User: What surface of the target, an SRPBCC domain-containing protein from Bacteroidota, does this minibinder cover?
Target: MKKSDPPISVSIITQAPKAFIWKALTDLDTMKAWYFSNIDQFKAEVGSKSSFLVENEGRQFTHTWEVIEVTQEASITYTWNYPEYPGFAEVSFNITVIDEHTNKVTVSLVVLEDYPQDIPEFKRESCIGGWEYFMGRLNSFLNAQTT
Starting binder: MTEREIRREAARRFRRRARERGLDPSRDPLSGHFLFVFQGVFVDARGKSLEELADALLAEYLRLRERQ

Modelled complex:
């Protein structure tokens, strides 16, 4: 993943209300149900920091987040990096009203500093596939609660 | 066991199951997907044994391969 690559963007369409979508994106216990089960702490407040380890295929990935933008029930952005590697990104979730019964949720990842080019987890295709997977889980979570 | 030790042992058992099927997850280009995809297994892991977790990891791996 490189600064020169276009942003990664993945969207889902849901009939869940904005308030419920916002809870799923920002409430720690709810995030642990669809996203990562081992998030140490999270608050939808600028300057809030998170740090949690995920190991994969003998490599260590300490997810390091800092919330940098919050607009209630509309958007949240946090930084995303791993102290074990170079690379730095911003991840944003945005809620867009489509109509009175339908909302669109979009995750966008923008690379601000290049990641290592020889690590499988940092391949653009793997990152896209990973976000597609997580957004699919978010959609299933939102639908389970609305039915 | 700690959650970290459980995840490591489940992953080891997953790799053994894959090798028994003639697959090598560590050399598969799809291994980069595991970072996020396996989180769903561990989110859903409450009350599962190491064998059940390893089977679930294998199932996700086979699903990824099927979509190729």
């Amino acid at each position: 993943m490189k600064k020169s690559d276009p942003p990664i963007s993945v969207s889902i369409i849901t009939q869940a209300p904005k308030a419920f979508i916002w809870k799923a994106l920002t409430d720690l216990d709810t995030m642990k149900a669809w996203y990562f089960s081992n998030i140490d702490q999270f608050k939808a407040e600028v300057g809030s920091k998170s740090s949690f380890l995920v190991e994969n295929e003998g490599r260590q990935f300490t997810h390091t987040w800092e919330v940098i933008e919050v607009t209630q029930e509309a958007s949240i952005t946090y930084t995303w990096n791993y102290p074990e590697y170079p690379g730095f990104a911003e991840v944003s979730f945005n809620i867009t009203v489509i109509d009175e019964h339908t909302n669109k949720v979009t995750v966008s990842l923008v690379v601000l500093e290049d990641y290592p080019q020889d690590i499988p987890e940092f391949k653009r295709e793997s990152c896209i596939g990973g976000w597609e997977y997580f957004m699919g889980r978010l959609n299933s979570f939102l639908n389970a609660q609305t039915t | 066991m700690t959650e970290r030790e459980i995840r490591r042992e489940a992953a080891r058992r997953f790799r053994r199951r894959a090798r028994e099927r003639g697959l090598d997850p560590s050399r598969d280009p799809l291994s980069g997907h595991f970072l996020f995809v396996f989180q769903g297994v561990f989110v859903d892991a409450r009350g599962k044994s190491l064998e059940e977790l390893a089977d679930a990891l294998l199932a996700e791996y086979l699903r990824l391969r099927e979509r190729q």

Advisor: It covers an aromatic patch around target F36, W131, Y133 and F134, and a neighboring strand and loop from V54 to E57. All structures and binding outcomes here come from prediction, not from experiment.

User: What does the first trial, F34->E in the binder's second helix, do?

Advisor: Predicted affinity falls sharply. The phenylalanine rests against target E57, so glutamate may bring like charges together, though the variant cannot be placed reliably.

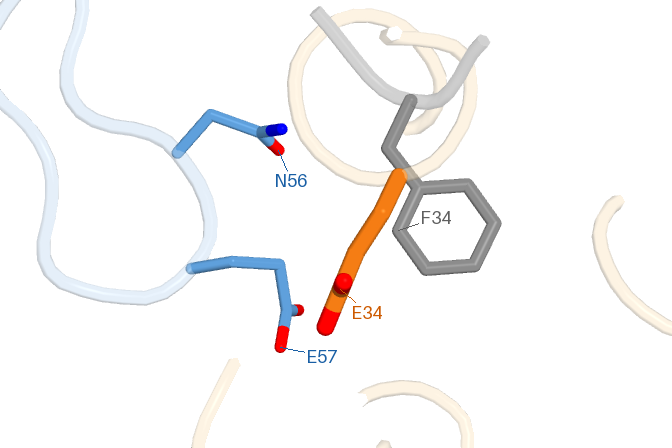
F34->E overlaid on the earlier pose near target N56 and E57, with the old side chain gray, the new one orange and target residues blue. The close-ups each come from a single predicted structure, whose polar contacts are dashed; the text goes by what most predictions agree on, which may be fewer bonds.

User: And S26->Y, in the binder's loop?

Advisor: This is computed to be strongly unfavorable. Serine hydrogen-bonds to target E57. Tyrosine may be too bulky here, but its contacts are uncertain.

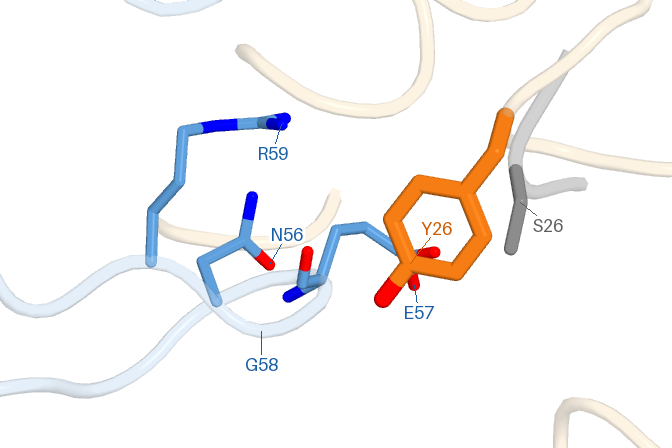
S26->Y overlaid on the earlier pose near target E57 and G58.

User: What about L35->Y in the second helix?

Advisor: Predicted affinity falls. Leucine nestles among target V54, N56, F61 and E121. Tyrosine adds hydrogen bonds to target H63 and Y82 but leaves F61, and binder S26 and F34 lose target E57. The ring probably fits less well.

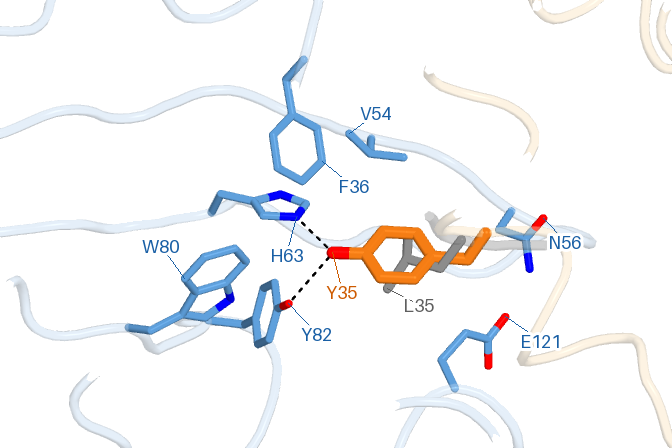
L35->Y with target V54, H63 and Y82.

User: And L35->S?

Advisor: The change is computed to be unfavorable. Serine keeps only target N56, and binder F36 loses target F36 and W80. A small polar side chain likely leaves the pocket underfilled.

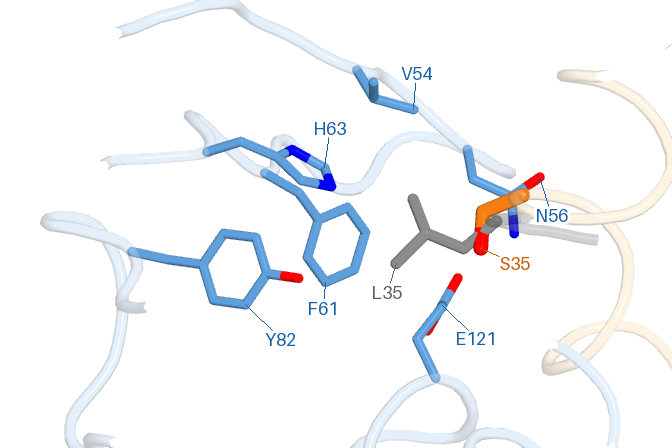
L35->S with target V54, N56 and F61.

User: How do S31->L and Q39->R fare together?

Advisor: Predicted affinity drops steeply, and the binding mode becomes uncertain. In the running best, binder S31 makes a backbone hydrogen bond to target N56, while Q39 lies against target F36, V54 and F134. Arginine may suit those nonpolar neighbors poorly, but either change could be responsible.

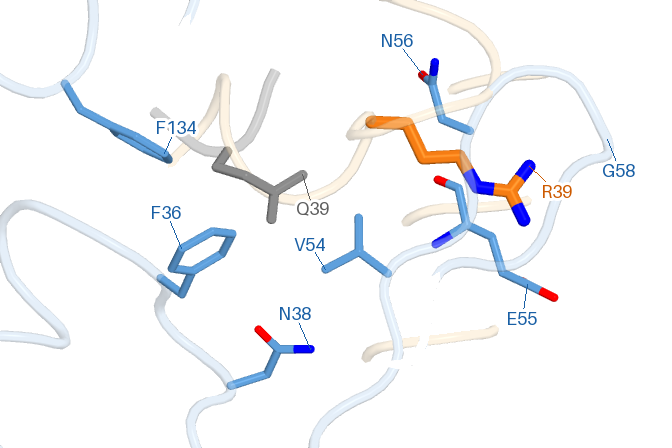
Q39->R overlaid on the earlier pose near target F36, V54 and F134.

User: What happens with R8->P in the first helix?

Advisor: Predicted affinity falls. Arginine's salt bridge to target E55 gives way to a glancing contact, and binder R4 loses its bridge to E55 too. Proline removes the charge and may also distort the helix.

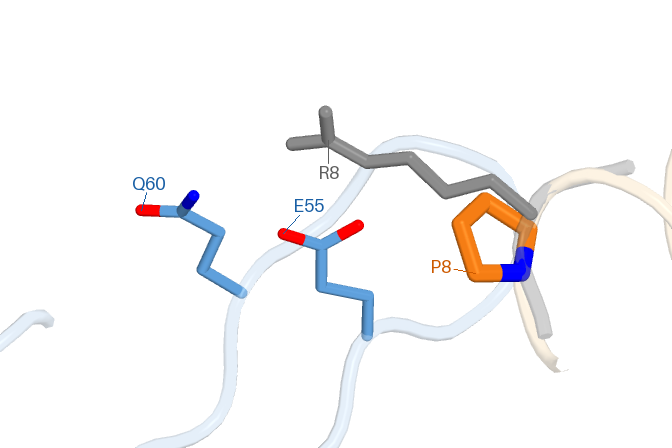
R8->P with target E55 and Q60.

User: And E3->D with H33->Y?

Advisor: Predicted affinity holds about steady, so the starting design remains the running best. Either acid at binder position 3 only grazes target S37 and N38. Tyrosine keeps histidine's contact with target S126, adds G129 and hydrogen-bonds to the E125 backbone. Binder L35 loses target N56 and binder F36 loses target W80, perhaps offsetting those gains.

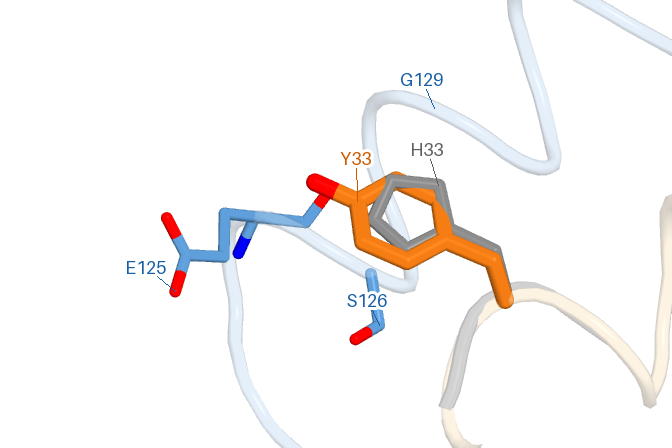
H33->Y with target E125, S126 and G129.

User: How does L35->R do?

Advisor: It is computed to be highly unfavorable, leaving no dependable pose. Target E121 offers a possible charge partner, but leucine's nonpolar fit against target V54 and F61 seems to matter more.

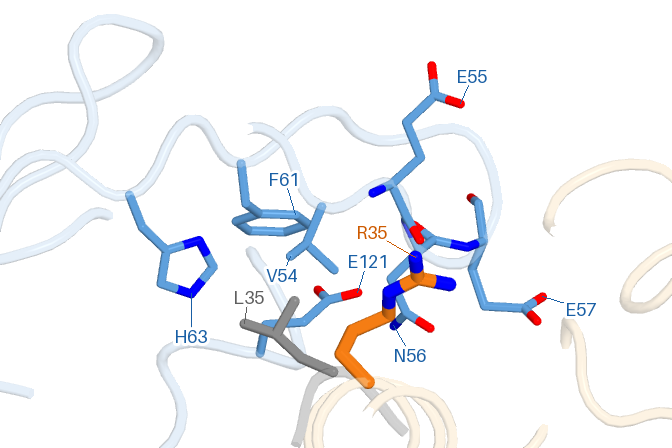
L35->R overlaid on the earlier pose near target V54, F61 and E121.

User: What about R15->L with F36->V?

Advisor: Predicted affinity falls a long way, and the binder's placement is unclear. The pair removes a salt bridge to target E57 and a ring seated among target F36, W80, G130, W131 and F134. Valine probably cannot fill that space, though its effect is not isolated.

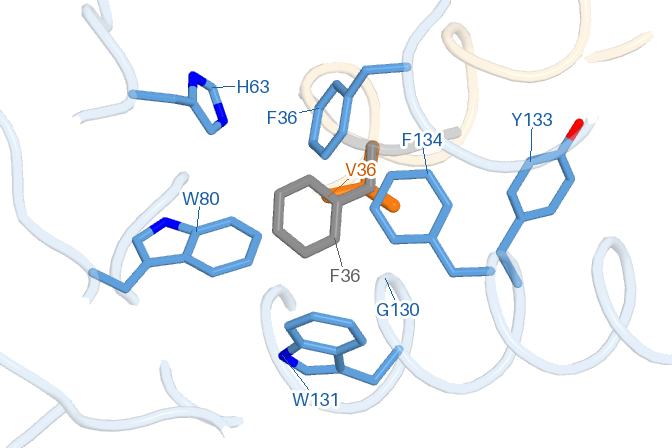
F36->V with target F36, W131 and F134.

User: And F34->Y?

Advisor: This is computed to be very unfavorable, with no trustworthy placement. Only a hydroxyl is added to the ring beside target E57, and the contacts do not explain the loss.

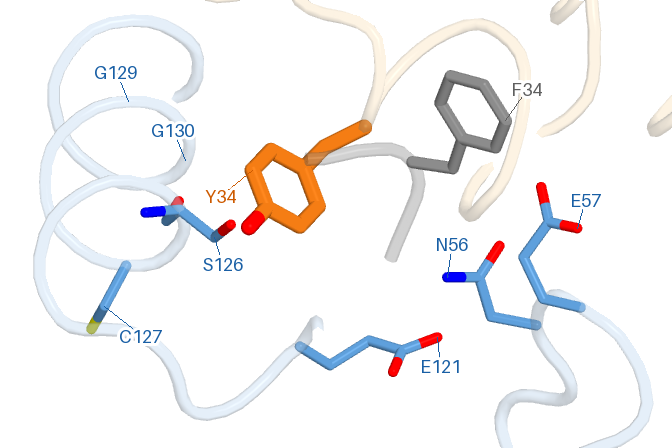
F34->Y with target N56 and E57.

User: What comes of S26->R with L35->H?

Advisor: Predicted affinity drops heavily, and the pose is unresolved. Serine's hydrogen bond to target E57 and leucine's fit against target V54 and F61 are both at stake. Each position fares poorly with other replacements, so neither can be singled out.

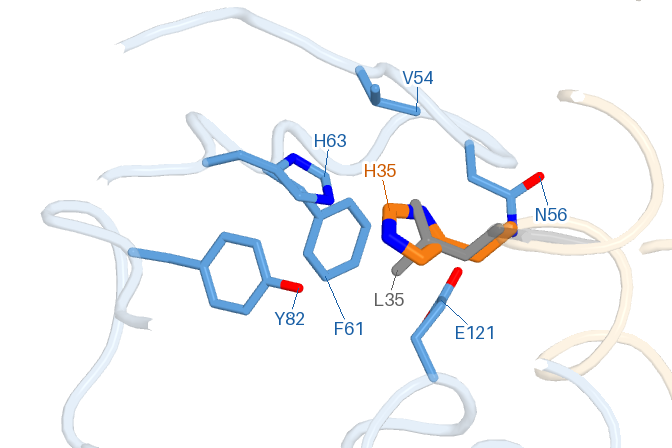
L35->H with target V54, N56 and F61.

User: And F34->M with F38->Q?

Advisor: Predicted affinity rises, making this the running best. Binder F38 has no stable target contact, whereas glutamine hydrogen-bonds to target N56 and the E55 backbone. Methionine only brushes target N56, and binder R15 and S26 lose their polar bonds to target E57. Glutamine's bonds plausibly outweigh those losses, but the credit belongs to the pair.

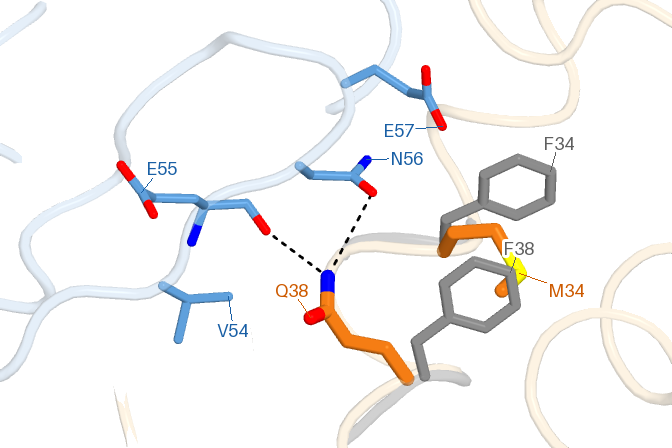
F38->Q and F34->M with target E55, N56 and E57.

User: What does Q38->N do to that design?

Advisor: It is computed to be strongly unfavorable. Asparagine keeps the hydrogen bond to target N56 but loses the one to the E55 backbone, and binder R8 lies less closely against E55. Shorter by one carbon, asparagine apparently cannot span both partners.

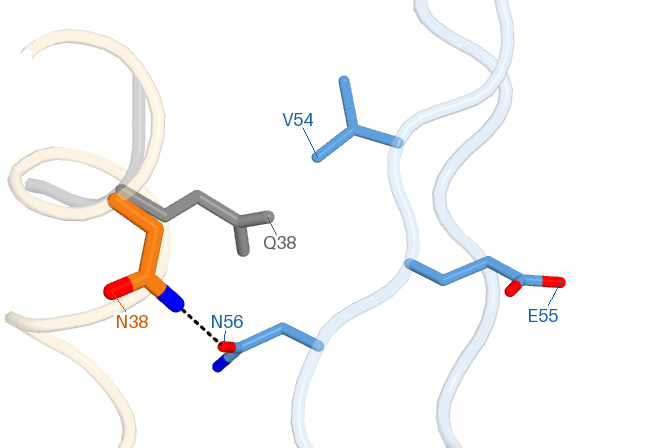
Q38->N with target E55 and N56.

User: And V43->I, further along the second helix?

Advisor: The change is computed to be favorable and joins the running best. Isoleucine keeps valine's contacts with target A33, F36 and S37 and also reaches W34. Its extra carbon probably fills spare room.

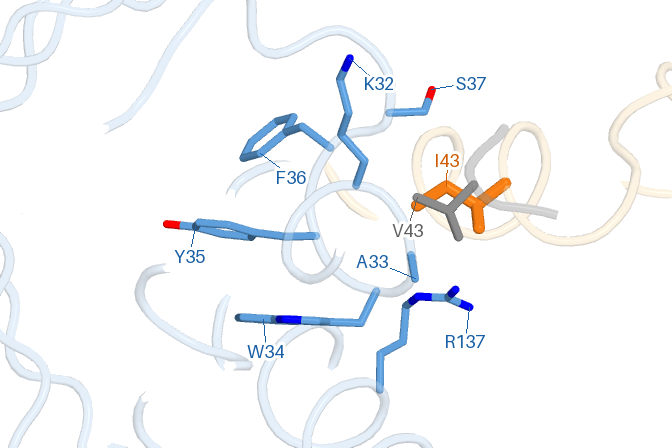
V43->I with target A33, W34, F36 and S37.

User: How about P25->I in the loop?

Advisor: Predicted affinity falls steeply. Proline skims target E57, isoleucine makes no lasting contact, and binder R15 regains its salt bridge to E57. The contacts do not account for the drop; proline may help shape the loop.

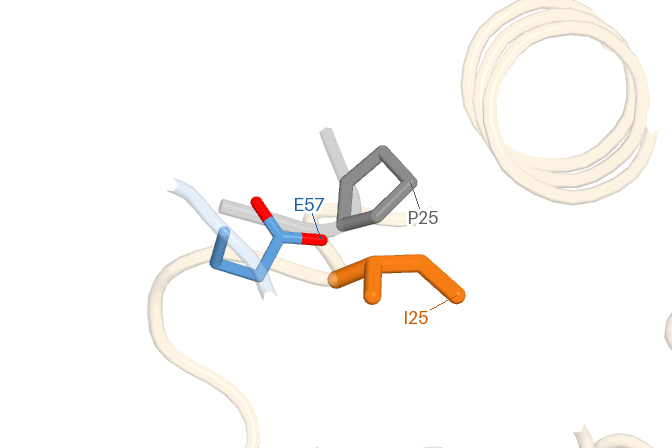
P25->I with target E57.

User: And G40->E with V41->P?

Advisor: Together they are computed to be highly unfavorable, with no reliable pose. Both original residues lightly touch target Y133, and glycine also R137. Proline could break the second helix, or glutamate could crowd the interface.

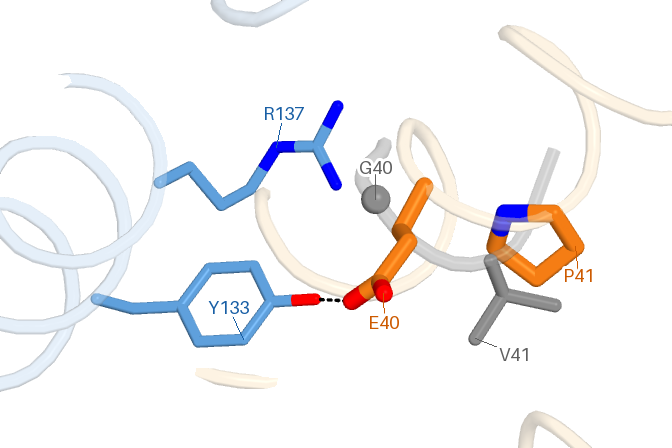
G40->E and V41->P with target Y133 and R137.

User: What does H33->M do?

Advisor: Predicted affinity rises, and the change is kept. In the running best, histidine lies against target E125, S126 and G129; methionine retains S126 and G129. A flexible side chain may settle better on this helix, though the contacts alone do not show why.

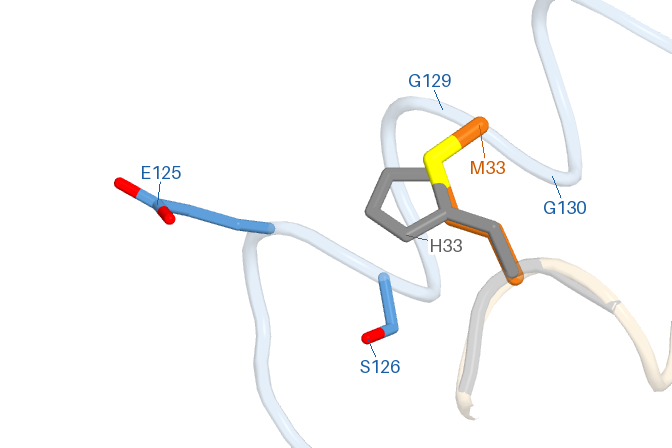
H33->M with target E125, S126 and G129.

User: Which design is best overall?

Advisor: The one carrying H33->M, F34->M, F38->Q and V43->I, with a confidently modelled interface and predicted affinity far above the start.
Final binder: MTEREIRREAARRFRRRARERGLDPSRDPLSGMMLFVQQGVFIDARGKSLEELADALLAEYLRLRERQ

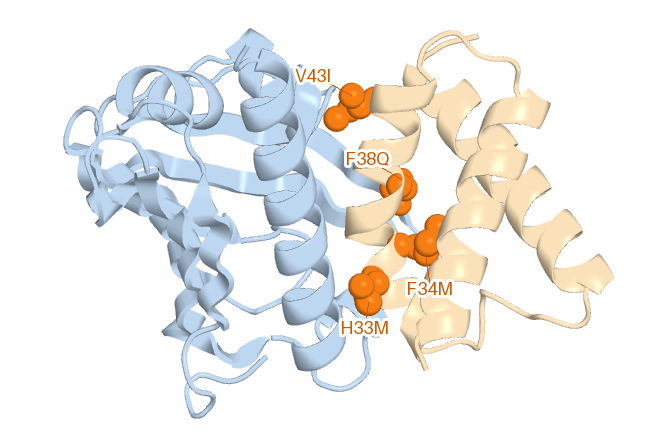
The final complex, target pale blue and binder pale orange, with side chains that differ from the start as orange spheres.

User: What does this target want from a binder?

Advisor: The predictions favor a well-fitted nonpolar core on the second helix: binder L35 against target V54 and F61, F36 against target W131 and F134, I43 beside target A33 and W34, and M33 over target S126 and G129. Binder V37 and Q39 add contacts with the aromatic patch.

Around that core, they favor glutamine at binder position 38, long enough to bond with target N56 and the E55 backbone. Binder R4 and R8 pair with target E55, and binder D44 with target R137.

They disfavor tyrosine, serine or arginine at binder position 35, glutamate or tyrosine at 34, asparagine at 38, proline at 8, isoleucine at 25 and tyrosine at 26. Extra hydrogen bonds alone do not guarantee higher predicted affinity; the side chain also has to fit.